# Editing an antibody against the toxin HicA

The starting design was an antibody Fv, a pair of heavy-chain and light-chain variable domains, seated across helices, strands and loops of the toxin HicA from Alphaproteobacteria. All structures and binding changes described here were computed, and none was checked by experiment.

Target sequence: MTKADKLLDRVARNPAGDWTISDIQTLCDHLGWACLPPTGGGSHWKVAVPGSDTILTIPAKRPIKPVYIRKLMAFVKDGKHG

Starting design: VH: QVQLQESGPGLVKPSETLSLTCTVSGFSVSDRNWHWVRQAPGKGLEWLGVIYYTGSTYYNTPFTSRLTISVDTSKNQFSLKLSSVTAADTAVYYCARQDQMYFSHWGQGTLVTVSS VL: EIVLTQSPDFQSVTPKEKVTITCRASQSVDEFLHWYQQKPDQSPKLLIKHASILESGIPSRFSGSGSGTDFTLTINSLEAEDAATYYCQQASGLTFTFGQGTKLEIK

Co-folded model of the target and the binder:
């Protein structure tokens, strides 16, 4: 079981957990997704998944709200995005 | 500290199969996506393909019929096989680790010459 | 297929000068454009990620800008060691592509 699989499993089991933007960056590194910090001093990060036109905009305030965690996990379950 | 090192024969005959291995140290090959990129003498960088942490592979269109990328987790290595080579396949071959959508770590490169 | 076109192909430059290299994408790549430096007989080295974010350990004289289709790499006070070939790279979709390269040579 890879580190990516372990982190994904922990996140999927508890979307309401104390997840940070650093946790999202770690997932993106493992999965091969883009995780782009905000421009102009904003607070919203962009997550882009290869092969998808969808870009998620995520407020970085800790903890990351469960709705955004669930949106990220939905991309993982769709299977084609690394 | 993460290090990548390419290995394999430096000379391959036309019509044969080019076979290279990238040995990864300081990091598990299972925890990223891994790429092969080549550079013909005096030319630019050409992306060949990727093996994802899931085991899925994607190849650049000109190479889909000739290229195979694989991983050996027990040796912490990933490999390239390019069949039916010609002189046009003479190049320096790099292995690279993908972080997000960019290449954070590269091997030193190995020259493969295709010649009779 | 997304084509990245760099300009210029070659530039002879003087130390201390400001150097600008451009990369134009045939389709929007948003901010997902990255820059590499390659010195002779060496592997490429990541300089800039996501158009404008300097990689750790890279001198602050390097900077990047742009989004969409037009991107710029800037070296604000050229050093002799900056003589190299520079490549842009994108990874939109499932394919990765590089620009053709820009070679910088010191006068």
């Amino acid at each position: 079981m890879t580190k990516a699989d372990k982190l994904l499993d922990r996140v999927a089991r508890n979307p309401a957990g104390d997840w940070t933007i650093s946790d999202i960056q770690t997932l993106c590194d493992h999965l091969g997704w883009a995780c782009l910090p905000p421009t102009g001093g904003g607070s919203h990060w962009k997550v882009a998944v290869p092969g998808s036109d969808t870009i998620l905009t995520i407020p970085a305030k800790r903890p990351i709200k469960p709705v955004y965690i669930r949106k990220l996990m939905a991309f993982v379950k769709d299977g084609k995005h690394g | 500290q993460v290090q990548l090192q390419e290995s394999g024969p430096g000379l391959v005959k036309p019509s044969e199969t080019l076979s290279l291995t990238c040995t990864v140290s300081g990091f598990s090959v299972s925890d990223r996506n891994w790429h092969w990129v080549r550079q013909a003498p005096g030319k630019g960088l050409e992306w060949l393909g990727v093996i994802y942490y899931t085991g899925s592979t994607y190849y650049n269109t000109p190479f889909t019929s000739r290229l195979t990328i694989s991983v050996d987790t027990s040796k912490n290595q990933f490999s390239l096989k390019l069949s039916s080579v010609t002189a046009a396949d003479t190049a320096v071959y790099y292995c690279a680790r993908q972080d997000q959508m960019y290449f954070s770590h590269w091997g030193q490169g190995t020259l493969v010459t295709v010649s009779s | 297929e997304i084509v990245l076109t760099q300009s210029p192909d070659f530039q002879s430059v003087t130390p201390k000068e400001k150097v600008t290299i451009t990369c134009r994408a045939s389709q929007s790549v948003d901010e997902f454009l990255h820059w590499y430096q390659q010195k002779p007989d060496q592997s490429p080295k990541l300089l800039i990620k996501h158009a404008s974010i300097l990689e750790s350990g890279i001198p602050s004289r390097f900077s990047g800008s742009g989004s969409g289709t037009d991107f710029t790499l800037t070296i604000n006070s050229l050093e002799a060691e900056d003589a190299a070939t520079y490549y842009c790279q994108q990874a939109s979709g499932l394919t990765f592509t590089f620009g053709q390269g820009t070679k910088l040579e010191i006068k």

Residues are numbered sequentially along each chain, not by an antibody scheme.

Heavy-chain S30, D31 and R32 lay against target T2, K3, D29 and H30, with heavy-chain Y52 and Y53 touching target G82 and L31, respectively. From CDR-H3, heavy-chain Q100 reached into the target stretch from C28 to C35, while heavy-chain M101 rested on target A34, A48 and P50. The light chain covered the adjoining surface around target L36 and P37, and light-chain E31 formed a salt bridge with target K46.

Each candidate was made from the best design so far and compared with it.

## 1. Heavy-chain Y52R and M101Y, light-chain I53E

With heavy-chain Y52R and M101Y and light-chain I53E, predicted binding was much weaker. The original tyrosine had touched target G82, the methionine target A34, A48 and P50, and the isoleucine target P37. The candidate could not be placed reliably, so its contacts were unknown. A rigid ring replacing flexible methionine, or a charge beside proline, may have fitted poorly. The starting design was retained.

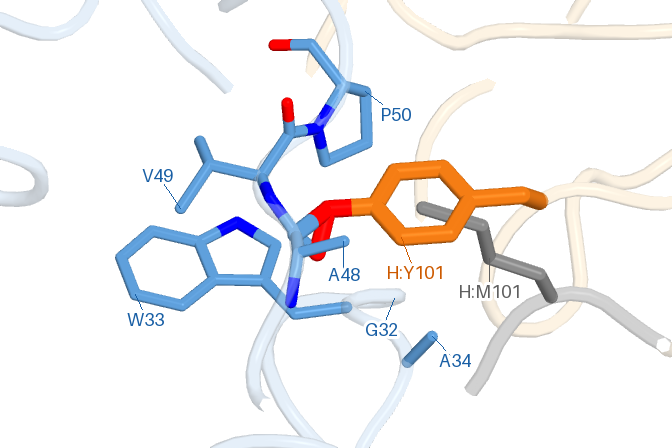
Heavy-chain M101Y, with the old side chain in gray, the new one in orange, and target residues including A34, A48 and P50 in blue. Only one of the repeated predictions is pictured each time, with dashes for its possible hydrogen bonds; the text counts only contacts that most of the models share.

## 2. Light-chain E55N and A91L

Light-chain E55N and A91L were predicted to improve binding greatly, and both were carried forward. Neither original residue had a steady target contact. Light-chain N55 still had none, but light-chain L91 reached target P50, plausibly covering nonpolar surface that alanine was too short to meet.

The heavy chain adjusted too: its R32 traded a hydrogen bond to the backbone of target D29 for a salt bridge, and its Q100 gained a hydrogen bond to that aspartate. The leucine offered the more direct explanation, though neither edit was tested alone.

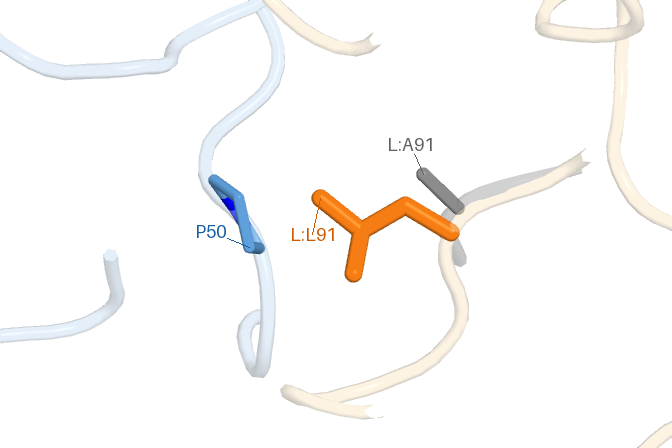
Light-chain A91L beside target P50.

## 3. Heavy-chain R32N, light-chain F32L

The candidate carrying heavy-chain R32N and light-chain F32L was expected to be a much weaker binder and was dropped. The arginine's salt bridge with target D29 disappeared, leaving a neutral asparagine that only grazed the surface. Where phenylalanine had covered target A34, L36 and A48, leucine met only L36. Light-chain E31 also lost its salt bridge with target K46, so both charge pairing and nonpolar coverage probably suffered.

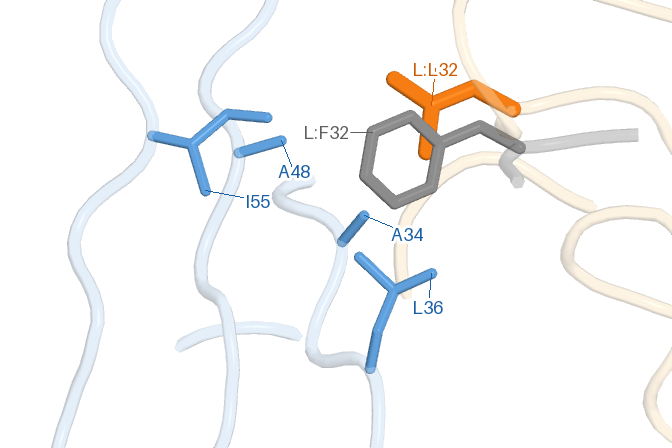
Light-chain F32L with target A34, L36, A48 and I55.

## 4. Heavy-chain N33H and Y52R

Together, heavy-chain N33H and Y52R were predicted to stabilize the complex, and they joined the best design so far. The asparagine had only brushed the target, whereas histidine lay against target L31 and hydrogen-bonded to its backbone. The tyrosine had rested on target H81 and G82; arginine kept the H81 contact and added hydrogen bonds to H81 and the G82 backbone. A long, positive hydrogen-bond donor may suit this end of the target chain.

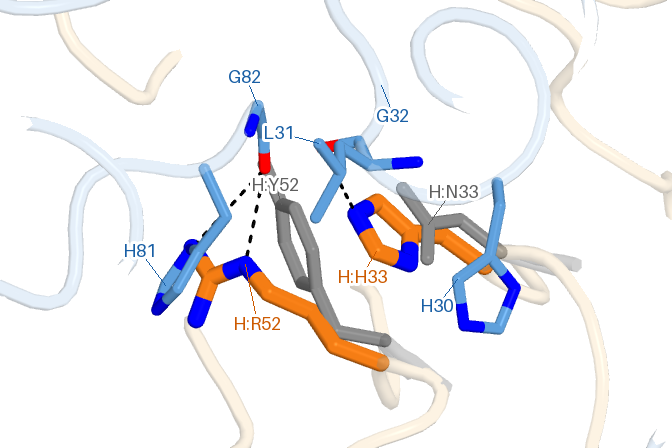
Heavy-chain N33H and Y52R near target L31, H81 and G82.

## 5. Heavy-chain H33N and T54D

Heavy-chain H33N and T54D left predicted binding about the same and were not adopted. Asparagine preserved the hydrogen bond to the backbone of target L31, though not histidine's packing there. Neither threonine nor aspartate at heavy-chain position 54 engaged the target steadily. Elsewhere, heavy-chain R52 lost its hold on target H81 while contacts appeared with target V49, G51 and I55, so gains and losses may have balanced.

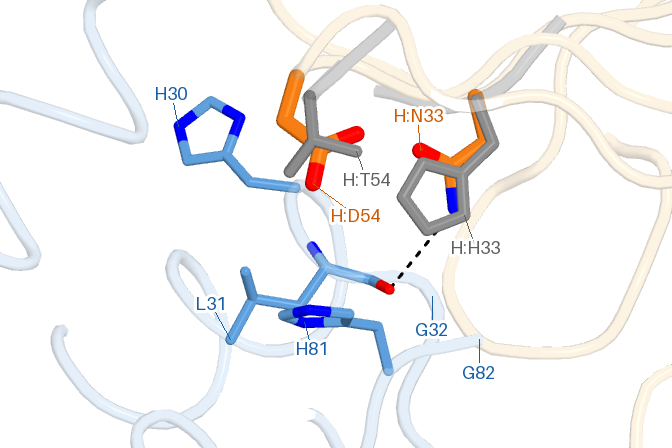
Heavy-chain H33N and T54D with target H30, L31, G32, H81 and G82.

## 6. Heavy-chain M101W, light-chain H50V

Heavy-chain M101W with light-chain H50V was predicted to impair binding severely, and neither was kept. The methionine had nestled among target W33, A34, A48 and P50, and the histidine had leaned on target L36. No dependable arrangement emerged for the edited complex. Tryptophan may have been too bulky for the methionine's site, and valine too short to replace the histidine.

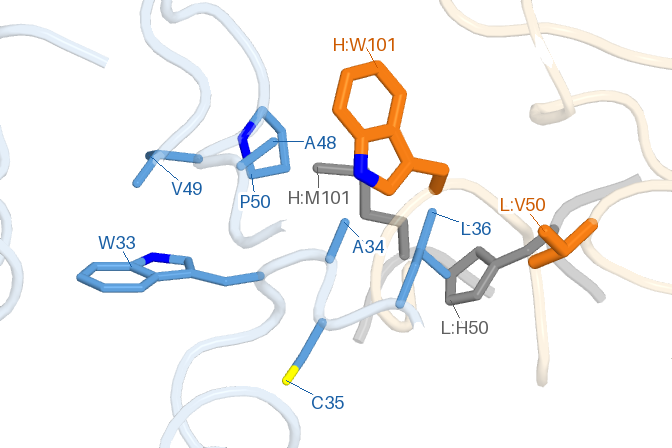
Heavy-chain M101W and light-chain H50V near target A34, L36, A48 and P50.

## 7. Heavy-chain R52S and Y53Q

After heavy-chain R52S and Y53Q, predicted binding was far weaker, so the pair was discarded. The arginine had hydrogen-bonded to target H81 and G82, while the tyrosine had covered target H30 and L31. Where the new side chains would sit was uncertain. Serine lacks arginine's reach and glutamine lacks tyrosine's broad ring, so CDR-H2 may have lost two neighboring supports at once.

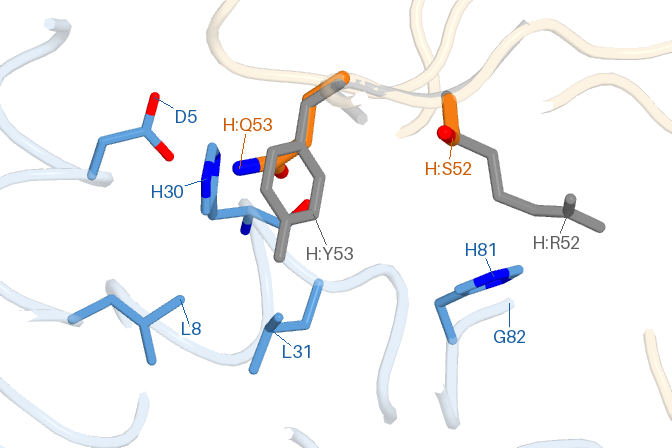
Heavy-chain R52S and Y53Q, laid onto the earlier design's pose, near target H30, L31, H81 and G82.

## 8. Heavy-chain Q98H and Q100H

Two histidine edits, heavy-chain Q98H and Q100H, were predicted to destabilize the complex greatly and were left behind. Heavy-chain Q98 had made only glancing contact. Heavy-chain Q100, however, had fitted against target C28, D29, W33, A34 and C35, with hydrogen bonds to D29 and the C35 backbone. A shorter, stiffer histidine might not reproduce that geometry, although the candidate gave no trustworthy structure to check.

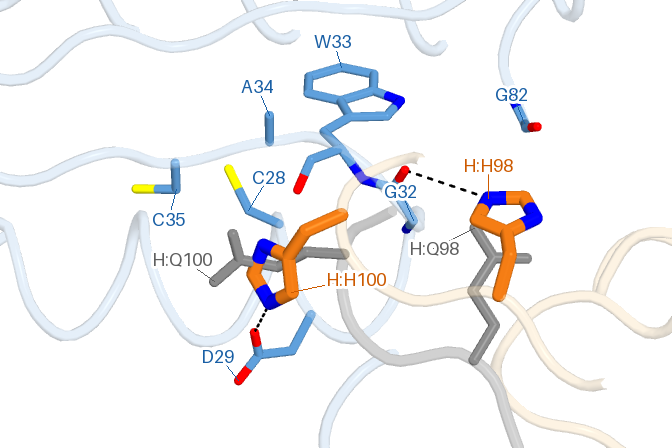
Heavy-chain Q98H and Q100H with target C28, D29, W33, A34 and C35.

## 9. Heavy-chain H33N and M101Y, light-chain D30S

Combining heavy-chain H33N and M101Y with light-chain D30S gave a candidate expected to be a far weaker binder. It had no reliable placement and was set aside. The light-chain aspartate had scarcely reached target I55, and heavy-chain H33N, beside target L31, had been tolerated in candidate 5. Suspicion therefore fell on putting tyrosine into the methionine's site at target A34, A48 and P50, though that edit was not isolated.

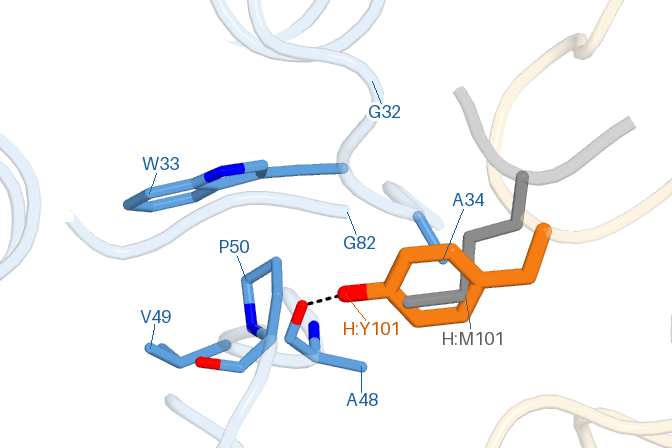
Heavy-chain M101Y among target W33, A34, A48 and P50.

## 10. Light-chain D30Q, I53L and G93T

Predicted binding was stronger with light-chain D30Q, I53L and G93T, and all three entered the best design so far. Their contacts changed little: glutamine skimmed target I55 as aspartate had, leucine took over the contact with target P37, and threonine only brushed target G51. Heavy-chain M101 gained contact with target V49, while heavy-chain R52 lost its hydrogen bond to target H81. These small shifts did not clearly explain the gain.

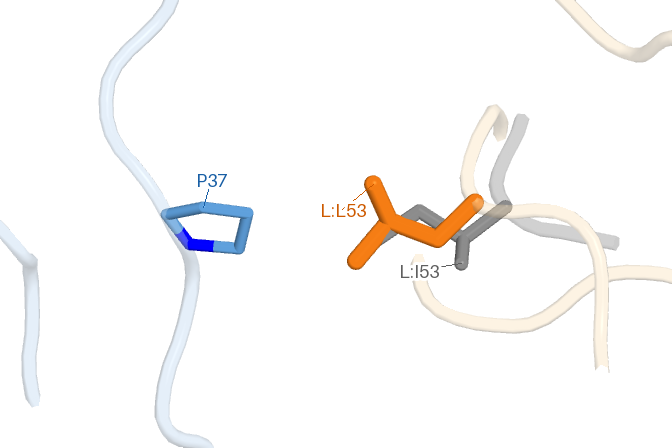
Light-chain I53L beside target P37.

## 11. Heavy-chain H33D, light-chain F32M

Heavy-chain H33D and light-chain F32M were predicted to impair binding sharply and went no further. The histidine had packed and hydrogen-bonded at target L31, and the phenylalanine had spanned target A34, L36 and A48. The new contacts could not be established. Aspartate may have brought an unwelcome charge beside leucine, while methionine may have been a poor substitute for a flat aromatic face.

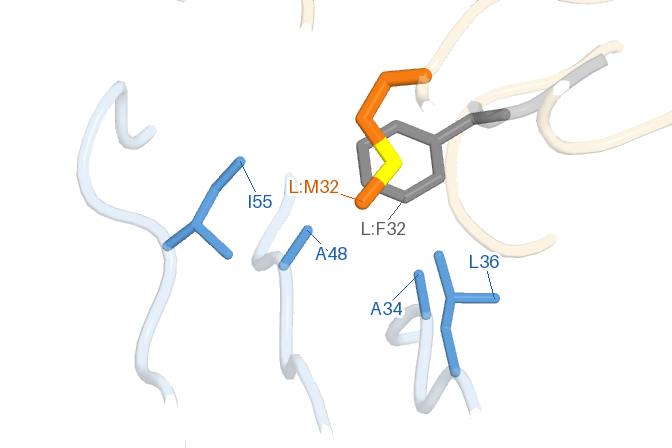
Light-chain F32M with target A34, L36, A48 and I55.

## 12. Heavy-chain M101Y, light-chain Q30D and S52N

With heavy-chain M101Y and light-chain Q30D and S52N, the antibody was expected to be a much weaker binder. Its position on the target was unresolved, and the edits were dropped. Light-chain Q30 had hardly touched target I55, and light-chain S52 had no steady partner. The methionine had contacted target W33, A34, A48, V49 and P50, making a poorly fitting ring there the likeliest explanation.

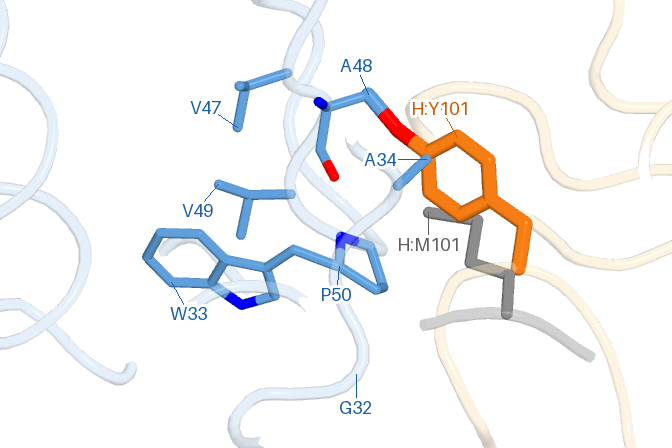
Heavy-chain M101Y near target W33, A34, A48, V49 and P50.

## 13. Heavy-chain Y53P, light-chain E31R and L94F

The combination of heavy-chain Y53P with light-chain E31R and L94F was predicted to destabilize the complex severely and was not kept. Tyrosine had rested on target A4 and L31, but proline made no lasting contact. Light-chain R31 still touched target L36, yet the charge reversal removed the salt bridge with target K46. Light-chain F94 remained marginal, like the leucine before it. Lost ring packing and lost charge pairing could both have contributed.

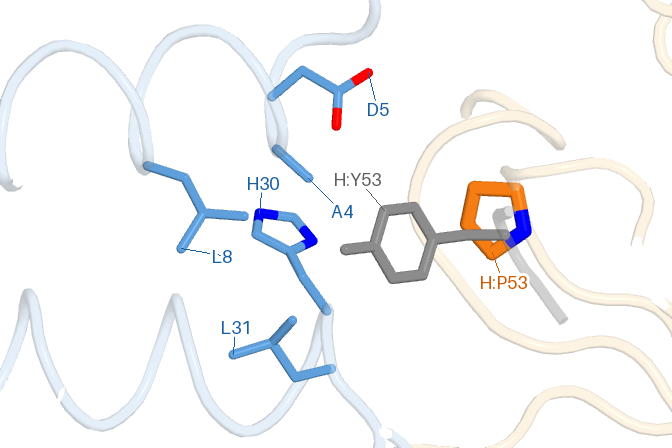
Heavy-chain Y53P with target A4, H30 and L31.

## 14. Heavy-chain Q98I, light-chain F32G

Heavy-chain Q98I and light-chain F32G made predicted binding far weaker, and both were discarded. The glutamine had lightly touched target D29, G32 and G82, while the phenylalanine had covered target A34, L36 and A48. No convincing bound structure was found. Glycine has no side chain to cover that nonpolar patch, a plausible cost, though branched isoleucine could also have disturbed CDR-H3.

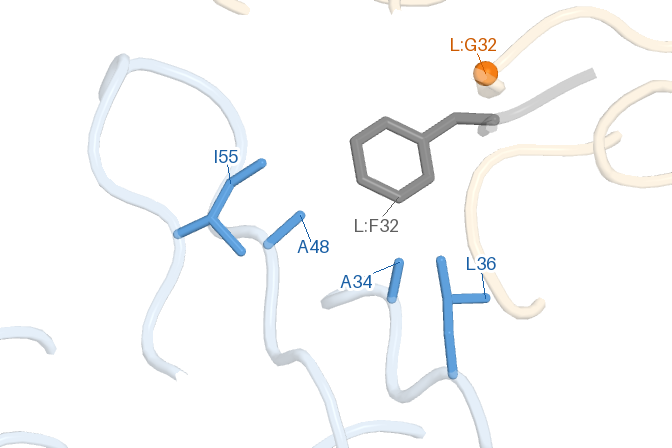
Light-chain F32G beside target A34, L36, A48 and I55.

## 15. Heavy-chain S30G, light-chain L94P

Predicted binding was essentially unchanged by heavy-chain S30G and light-chain L94P, so the best design so far stood. Glycine loosened serine's contact with target T2, and proline gave up leucine's faint contacts with target P50, H81 and G82. Neighboring light-chain T93 gained packing against target P50 and a hydrogen bond to the backbone of target G51. Either the lost contacts mattered little or the new ones compensated.

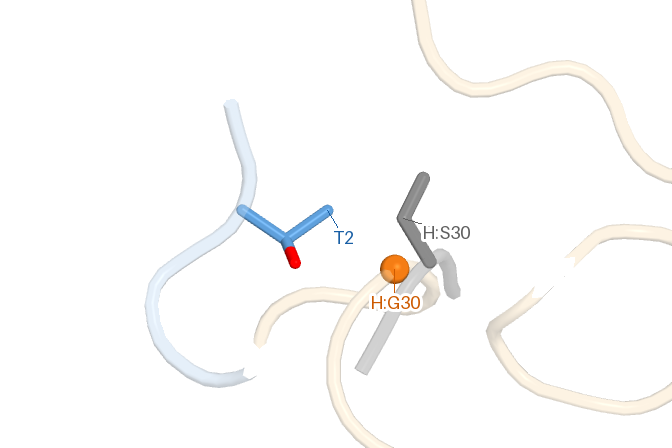
Heavy-chain S30G beside target T2.

## 16. Heavy-chain H33N and R52Y

Heavy-chain H33N and R52Y, which restored two starting residues, were predicted to impair binding and were not adopted. Asparagine retained the hydrogen bond to the backbone of target L31 but lost histidine's packing. Tyrosine merely grazed target L31 and H81, where arginine had lain against H81 and bonded to the backbone of target G82. Since candidate 5 had tolerated the same asparagine, losing arginine seemed the likelier cause, although the surrounding sequences differed.

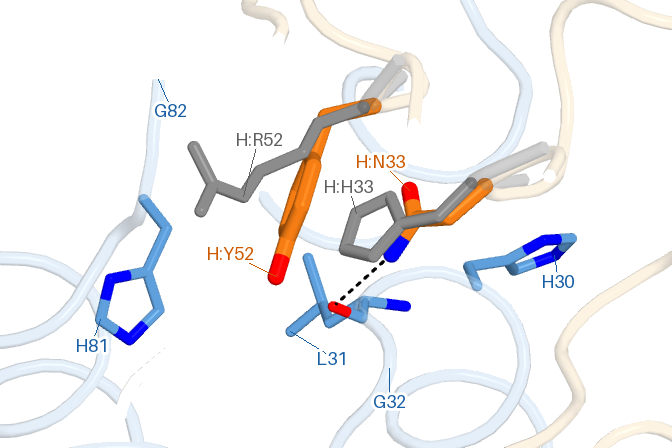
Heavy-chain H33N and R52Y near target L31, H81 and G82.

## 17. Heavy-chain Y53N and Q100S

The candidate with heavy-chain Y53N and Q100S was expected to be a much weaker binder and was set aside. Both new residues found hydrogen bonds to the target backbone, asparagine at H30 and serine at W33. Gone, however, were tyrosine's packing against target A4 and L31 and glutamine's broad fit between target C28 and C35, including its hydrogen bonds. The new bonds apparently could not make up for so much lost contact.

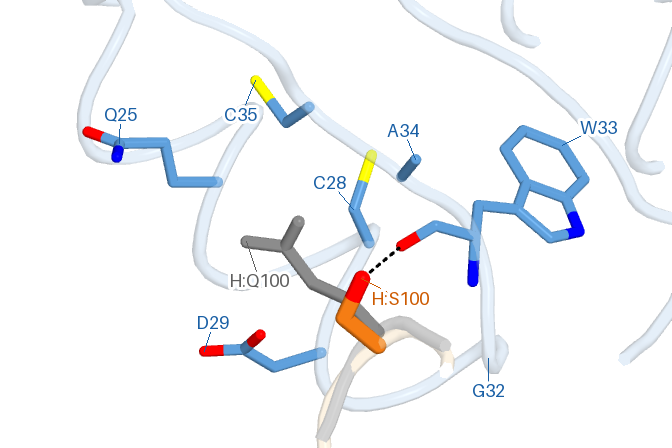
Heavy-chain Q100S with target C28, D29, W33, A34 and C35.

## The final design

Candidate 10 was the best overall, with a confidently modelled interface and predicted binding far stronger than at the start. It carried heavy-chain N33H and Y52R and light-chain D30Q, I53L, E55N, A91L and G93T.

Final sequence: VH: QVQLQESGPGLVKPSETLSLTCTVSGFSVSDRHWHWVRQAPGKGLEWLGVIRYTGSTYYNTPFTSRLTISVDTSKNQFSLKLSSVTAADTAVYYCARQDQMYFSHWGQGTLVTVSS VL: EIVLTQSPDFQSVTPKEKVTITCRASQSVQEFLHWYQQKPDQSPKLLIKHASLLNSGIPSRFSGSGSGTDFTLTINSLEAEDAATYYCQQLSTLTFTFGQGTKLEIK

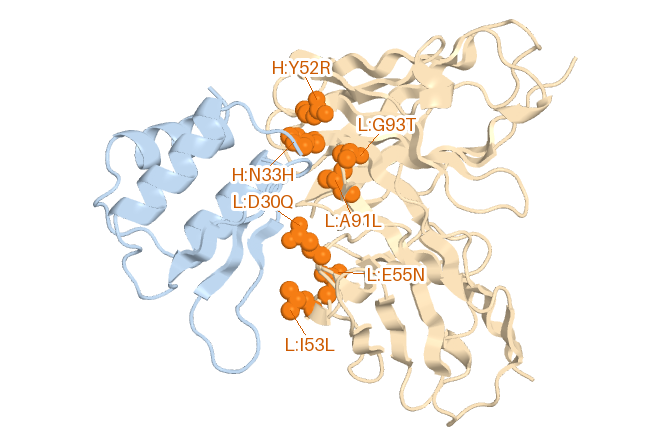
The whole final complex, with the target in pale blue, the binder in pale orange, and side chains that differ from the start as orange spheres.

## What HicA wants from a binder

Because every candidate combined edits, preferences at single positions remain inferences.

The predictions favored close nonpolar coverage of target A34, L36, A48 and P50. That meant a flexible methionine at heavy-chain 101, an aromatic phenylalanine at light-chain 32, and a leucine at light-chain 91 long enough to reach the target's proline. On the nearby helices, they favored a tyrosine ring at heavy-chain 53 over target A4 and L31.

Around this packing, they favored polar side chains with enough reach: glutamine at heavy-chain 100 for target D29 and the C35 backbone, and arginine at heavy-chain 52 for the target's C-terminus, accompanied by histidine at heavy-chain 33. They also favored keeping opposite charges together, with heavy-chain R32 near target D29 and light-chain E31 against target K46. Heavy-chain 30 and 54 and light-chain 94 appeared more forgiving.

The predictions argued against aromatic rings at heavy-chain 101, giving up the rings at light-chain 32 or heavy-chain 53, replacing heavy-chain Q100 with histidine or serine, and removing or reversing the paired charges.